# Mutating a nanobody at an oxidoreductase interface

The starting design is a nanobody that sits against a helix and a neighboring strand of a putative bacterial oxidoreductase. All structures and binding effects here are computed, not measured.

Target: MSQPLSFVVLGATGGIGSELCRRLAAKGARLTIGGRNESKLAELAAELRAHAYVVDATQGDQVDRLFDEAIRVNGVIHGVAHCVGSLLLKPAHLTSDAEWSATLETNLTSAFFTVRAAARTMMRLGDL

Starting nanobody: EVQLVESGGGLVQAGGSLRLSCVASGIIIGDTMMAWYRQPPGNERDWVATILRSAIVYADSVKGRFTVSRDNAKNTLYLQMNSLEPEDTATYYCWDNRRDIWGQGTLVTVSS

Predicted structure:
């Protein structure tokens, strides 16, 4: 009587994220998935019987809450995938401060929030 | 105590309509992910439809015939079932994704 592995996936509705979720679910994993797009998230969650939470990964408190929910539902987290990102294809001299800041938030800050939440959660669990 | 209670099931002729209700107590259902499932006699529970915030998705077998809605003032999730067919006969369950709780179900029987 083994328990299925539990994974948290942010950016779950993007191309890479959704394919990863499907492959993990096909292996019997319990999934807690987060993303910004309500319709795509609802579709993916229904397809995979996943626990779903609308999350803006650039908001640290929302990421923290996703991890809290994963623990509440599954008791444990065995793995985390951060599939959040965007590409800014623009010459540097034409890139606004706002565009640059948004790129950093989406691609770098969000990853830090995921790593931070994962580290805090997994350290509390101790034996993982 | 958190509870989900389904109602509105019954016997209906093919082609008919029913509206099921799922009343939640002990929680505010608001924008949370909730779903309808059904269990035909002697079979496993099948997914029917899911609501997450305002997004609603349906199983192909019910699309166009069933409609989900949510009334937050009454803390109630609804399933409007139209153009019912005998294969829609099942016990219908309301599910709250966040707390992984189920109602006790309401039986729908569709006769030929």
């Amino acid at each position: 009587m083994s328990q299925p592995l539990s994974f948290v996936v942010l950016g779950a509705t993007g191309g890479i994220g959704s394919e990863l979720c499907r492959r993990l679910a096909a292996k019997g994993a319990r999934l807690t998935i987060g993303g910004r797009n309500e319709s795509k998230l609802a579709e993916l969650a229904a397809e995979l019987r996943a626990h779903a939470y609308v999350v803006d990964a650039t908001q640290g408190d929302q990421v923290d809450r996703l991890f809290d929910e994963a623990i509440r539902v599954n008791g444990v987290i065995h793995g985390v995938a951060h599939c959040v990102g965007s590409l800014l294809l623009k010459p540097a001299h034409l890139t606004s401060d706002a565009e640059w800041s948004a790129t950093l938030e989406t691609n770098l800050t969000s990853a830090f929030f995921t790593v931070r939440a994962a580290a805090r959660t997994m350290m509390r669990l101790g034996d993982l | 105590e958190v509870q989900l209670v389904e109602s509105g099931g019954g016997l209906v002729q093919a082609g008919g309509s029913l509206r099921l209700s799922c009343v939640a107590s002990g929680i505010i259902i608001g924008d949370t992910m909730m779903a309808w499932y059904r269990q035909p006699p002697g079979n496993e529970r099948d997914w029917v439809a899911t609501i997450l915030r305002s997004a609603i998705v349906y199983a192909d077998s019910v699309k166009g015939r069933f409609t989900v809605s949510r009334d937050n003032a009454k803390n109630t999730l609804y399933l409007q079932m139209n153009s019912l067919e005998p294969e829609d006969t099942a016990t219908y369950y309301c599910w709250d994704n966040r707390r992984d709780i189920w109602g006790q179900g309401t039986l729908v029987t569709v006769s030929s």

Numbering is sequential along each chain. The nanobody's CDR2 loop covers target E38 to E43, while its M33, W47 and Y37 meet target A45, A46 and R49, respectively. CDR3 reaches target H51, E69 and R72. Every mutation is in the nanobody, and each mutant is compared with the baseline, the best design so far.

## 1. Positions 53 and 55

Q: What do R to H at position 53 and A to V at position 55 do?

A: Together they are predicted to impair binding. R53 forms a salt bridge with target E38, and A55 rests against target E38 and S39. The mutant cannot be placed reliably, and neither mutation can be singled out.

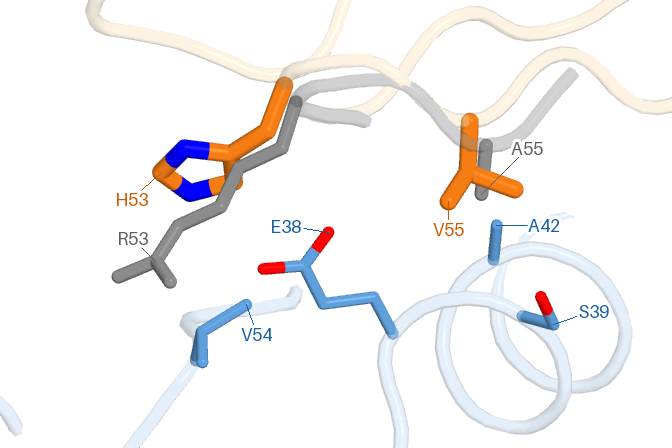
R to H at position 53 and A to V at position 55, old side chains gray and new orange, with target E38, S39 and V54 in blue. The close-ups each come from a single predicted structure, whose polar contacts are dashed; a bond that most other predictions lack is treated as absent in the text.

## 2. Positions 52 and 99

Q: How about L to R at position 52 with R to I at position 99?

A: This pair is predicted to impair binding. L52 nestles against nonpolar target L41, A42 and V54, whereas R99 only grazes target R72. Burying a charge at 52 may be the cost, though the new contacts are uncertain.

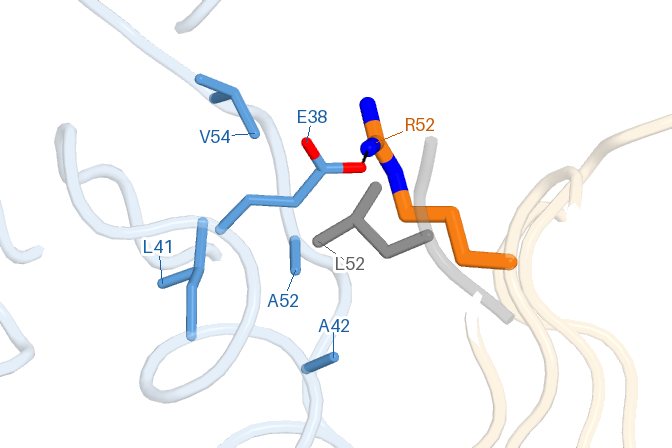
L to R at position 52, beside target L41, A42 and V54.

## 3. Position 55

Q: What follows from A to M at position 55?

A: Impaired binding is predicted. Alanine's methyl group fits against target E38 and S39, where methionine may lack room. No dependable pose emerges to confirm this.

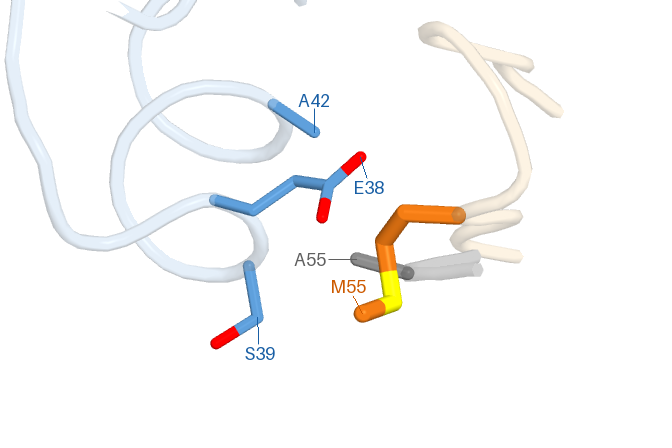
A to M at position 55, near target E38 and S39.

## 4. Position 52

Q: What does L to P at position 52 do?

A: It is predicted to impair binding, leaving the pose uncertain. Proline probably cannot match leucine's reach toward target L41, A42 and V54, and may distort the loop.

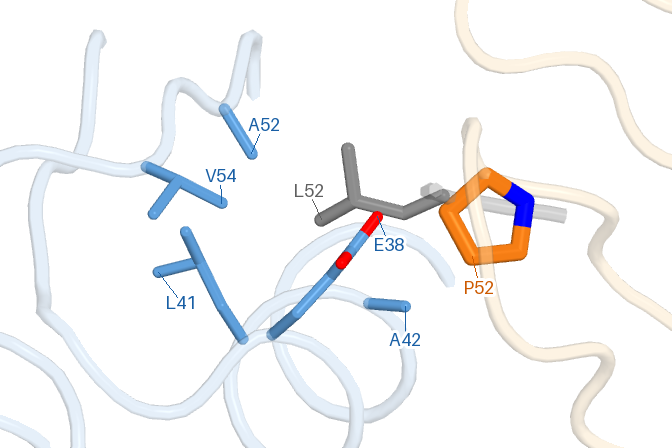
L to P at position 52, with target L41, A42 and V54.

## 5. Position 55

Q: How does A to L at position 55 fare?

A: The prediction is impaired binding, with no trustworthy placement. Like methionine, leucine is bulkier than alanine, suggesting that space beside target E38 and S39 is tight.

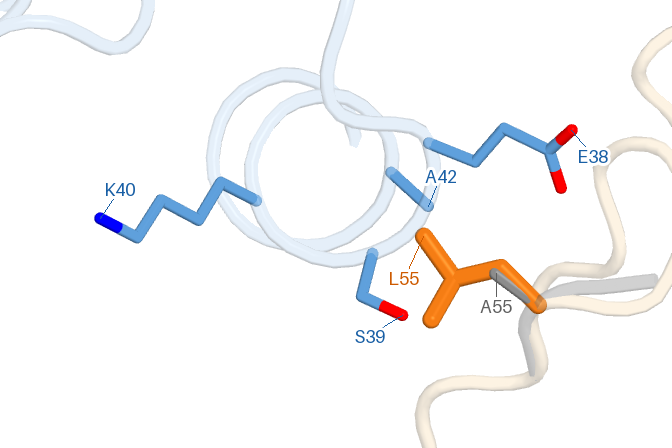
A to L at position 55, overlaid on the baseline's pose near target E38 and S39.

## 6. Position 97

Q: What happens with N to L at position 97?

A: Leucine is predicted to impair binding. N97 hydrogen-bonds to target H51 and the backbone of target A50 and A52. The mutant's pose is unresolved, but a side chain unable to hydrogen-bond probably suits this site poorly.

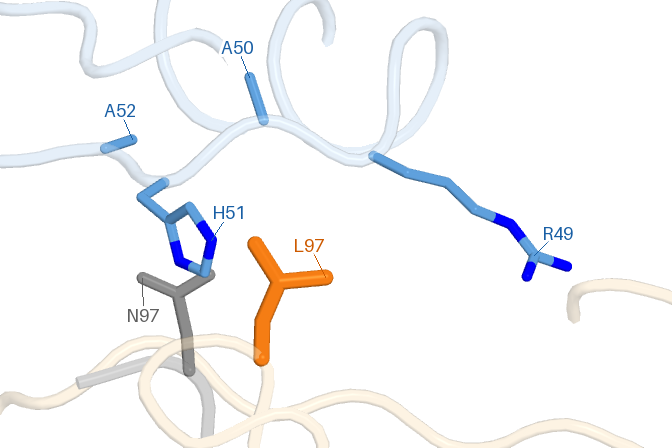
N to L at position 97, beside target A50, H51 and A52.

## 7. Positions 52 and 97

Q: What about L to Y at position 52 with N to V at position 97?

A: The combination is predicted to impair binding. Tyrosine may crowd leucine's place against target L41, A42 and V54, while valine lacks asparagine's polar group for target H51. Without a reliable pose, either explanation remains possible.

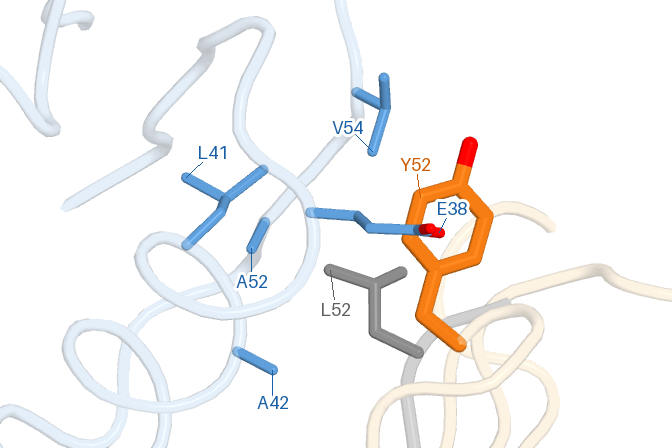
L to Y at position 52, near target L41, A42 and V54.

## 8. Positions 52 and 53

Q: How do L to N at position 52 and R to V at position 53 fare?

A: They are predicted to impair binding, and the new contacts are unclear. Asparagine may be too polar for leucine's site by target L41, and valine cannot keep arginine's salt bridge to target E38.

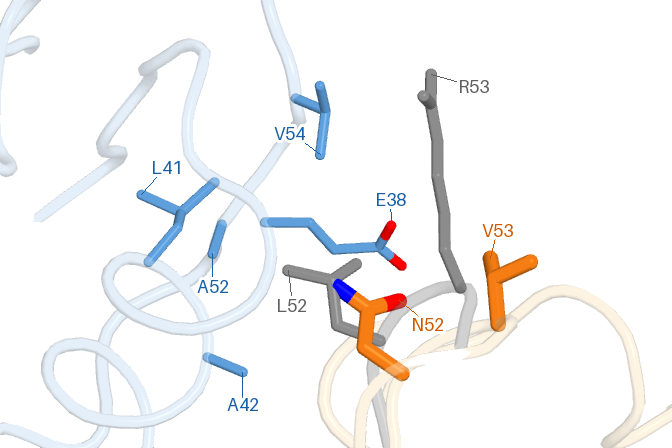
L to N at position 52 and R to V at position 53, with target E38, L41 and V54.

## 9. Positions 97 and 98

Q: What about N to D at position 97 with R to Q at position 98?

A: The pair is predicted to improve binding greatly, and this mutant becomes the baseline. D97 keeps hydrogen bonds to target H51 and the A52 backbone, but not A50. Q98 gives up arginine's salt bridge to target E69, removes a positive charge near target R72 and makes a backbone hydrogen bond with that residue. Nanobody M33 and D100 also gain contact with target H51. Less repulsion may contribute, but neither mutation is tested alone.

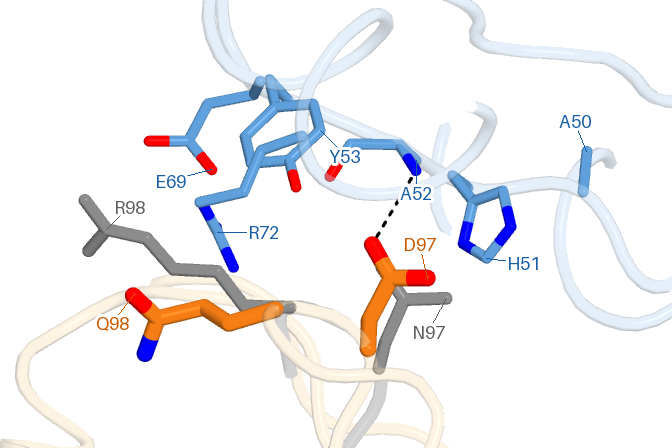
N to D at position 97 and R to Q at position 98, with target H51, A52, E69 and R72.

## 10. Positions 52 and 55

Q: What do L to M at position 52 and A to K at position 55 do?

A: They are predicted to impair binding severely, and no pose is convincing. Methionine may disturb leucine's fit against target L41, A42 and V54. Lysine may crowd target E38, where A55 now makes a backbone hydrogen bond.

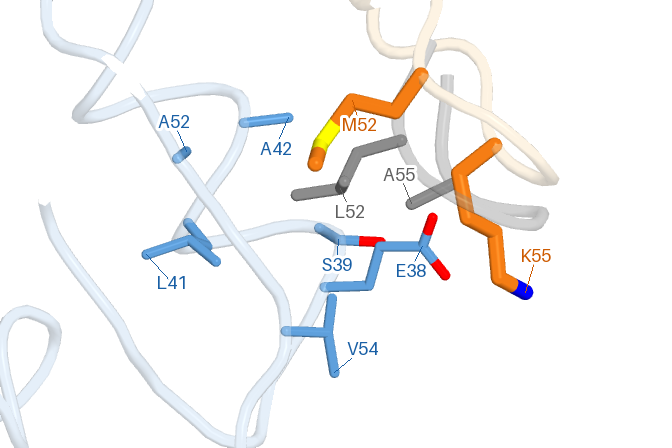
L to M at position 52 and A to K at position 55, near target E38, S39 and L41.

## 11. Position 52

Q: What does L to M at position 52 do alone?

A: It is predicted to impair binding sharply. The mutant has no reliable pose, but since both residues are nonpolar, target L41, A42 and V54 seem to favor leucine's branched shape.

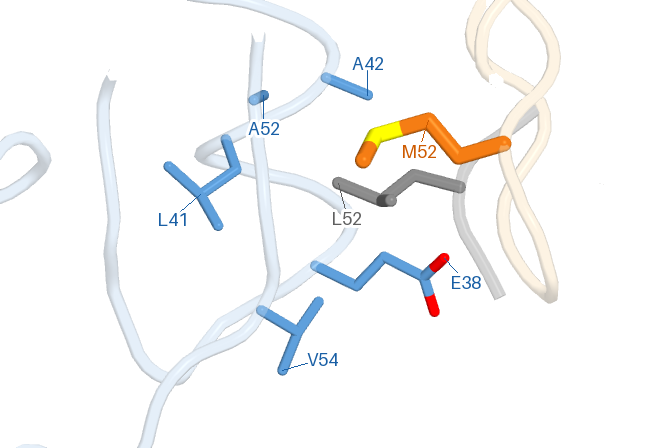
L to M at position 52, beside target L41, A42 and V54.

## 12. Position 98

Q: How does Q to M at position 98 fare?

A: Methionine is predicted to impair binding. The backbone hydrogen bond to target R72 survives, but nanobody D100 loses contact with target H51. A neutral polar side chain may suit these charged surroundings better.

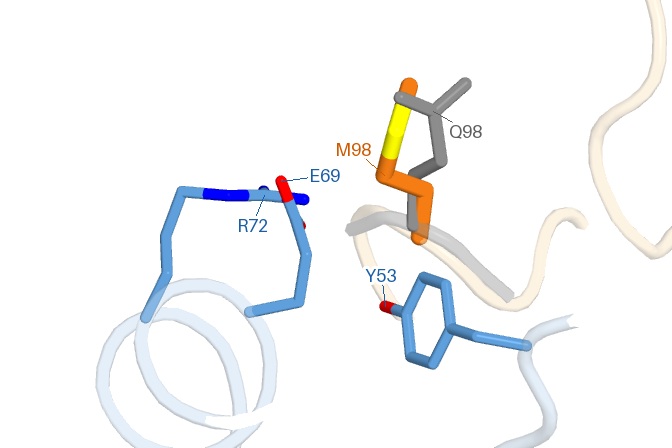
Q to M at position 98, near target E69 and R72.

## 13. Position 53

Q: What follows from R to E at position 53?

A: Strongly impaired binding is predicted. Glutamate lies against target E38 and V54 as arginine does, but brings a negative charge close to E38, so repulsion is the likely cause.

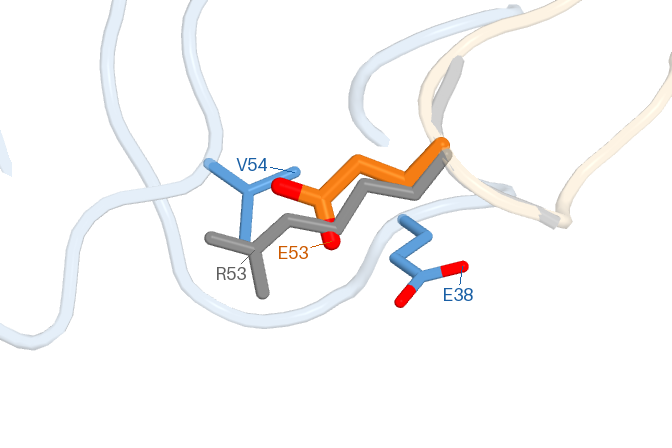
R to E at position 53, with target E38 and V54.

## 14. Position 97

Q: What happens with D to P at position 97?

A: It is predicted to impair binding greatly. The pose is uncertain, but proline has neither a polar side chain nor a backbone NH, and probably forfeits aspartate's hydrogen bonds to target H51 and A52.

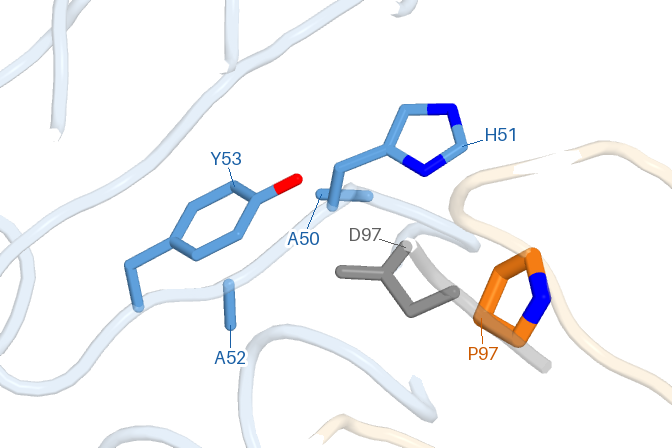
D to P at position 97, beside target H51 and A52.

## 15. Positions 57 and 99

Q: How about V to I at position 57 with R to E at position 99?

A: Together they are predicted to impair binding. I57 keeps valine's contacts with target A42 and E43, and E99 replaces a like-charge encounter with a salt bridge to target R72. These contacts do not explain the loss.

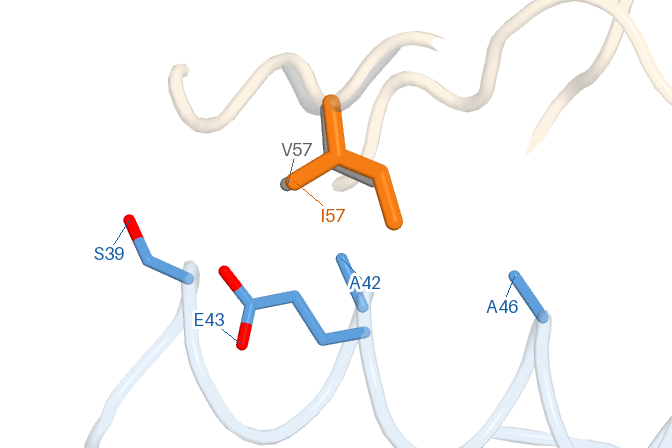
V to I at position 57, near target A42 and E43.

## 16. Position 50

Q: What does T to P at position 50 do?

A: Proline is predicted to improve binding and joins the baseline. Threonine only brushes target A42 and A46, whereas proline settles against both. Nanobody M33 gains the same contacts, and Y37 hydrogen-bonds to the target A46 backbone. This closer fit to the helix seems to outweigh losing the M33 contact with target H51 and nanobody S54's hydrogen bonds to target E38.

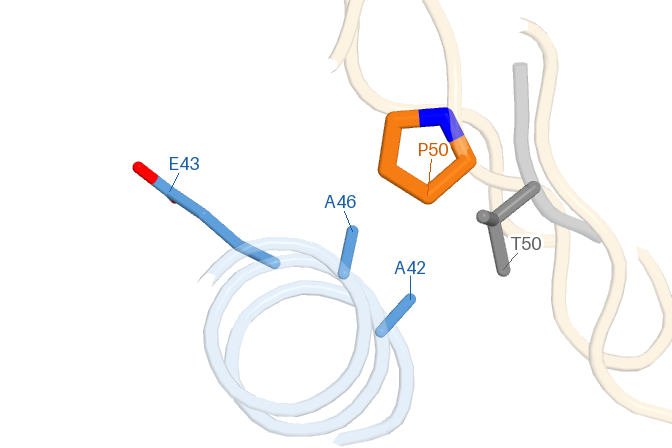
T to P at position 50, with target A42 and A46.

## 17. Position 53

Q: How does R to G at position 53 fare?

A: The prediction is impaired binding. Glycine hardly reaches target E38, losing arginine's salt bridge there and its packing against target V54. Nanobody S54 regains a hydrogen bond to target E38, apparently too little to compensate.

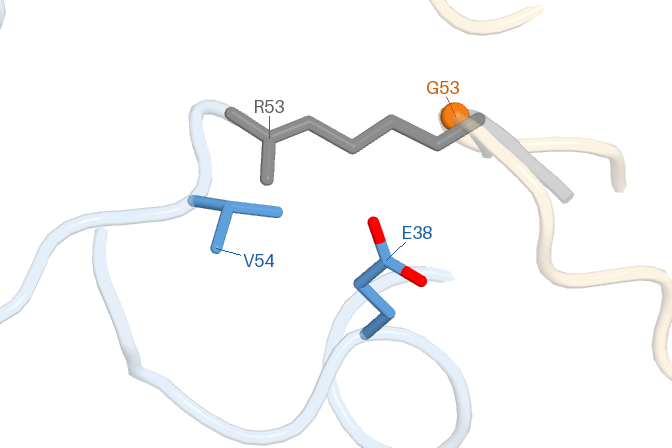
R to G at position 53, beside target E38 and V54.

## 18. Position 100

Q: What follows from D to Q at position 100?

A: It is predicted to improve binding and is kept. Aspartate's salt bridge to target R49 gives way to glutamine packing against target V73. Nanobody W47 gains contact with target E47, and Q98 recovers its backbone hydrogen bond to target R72, while nanobody M33 and W95 lose some packing. The benefit may come from this wider resettling.

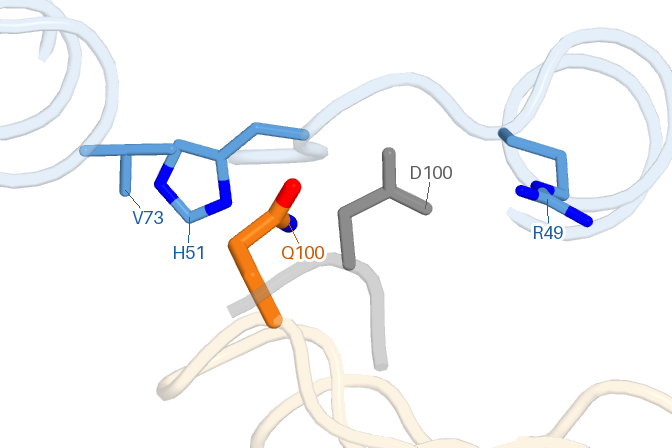
D to Q at position 100, near target R49, H51 and V73.

## What this target wants

The best design carries P50, D97, Q98 and Q100, which together are predicted to improve binding greatly over the start, with a confidently modelled interface.

Final nanobody: EVQLVESGGGLVQAGGSLRLSCVASGIIIGDTMMAWYRQPPGNERDWVAPILRSAIVYADSVKGRFTVSRDNAKNTLYLQMNSLEPEDTATYYCWDDQRQIWGQGTLVTVSS

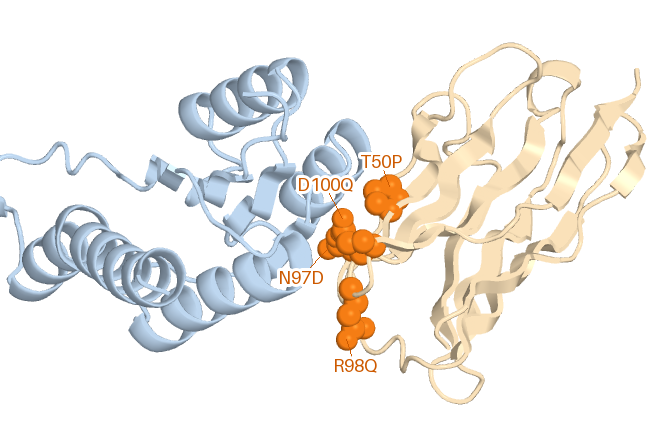
The final complex, target pale blue and nanobody pale orange, with mutated side chains as orange spheres.

Along the target helix, the predictions favor closely fitting nonpolar nanobody residues: proline at 50, leucine at 52 and a small alanine at 55, supported by M33, Y37, W47 and V57. They also favor a positive arginine at 53, facing target E38. In CDR3, they favor a hydrogen-bonding aspartate at 97 for target H51 and A52, paired with neutral glutamine at 98 beside target R72, plus glutamine at 100 against target V73.

The same predictions argue against replacing leucine at 52, adding bulk at 55, using glutamate or glycine at 53, or placing nonpolar residues at 97 or methionine at 98.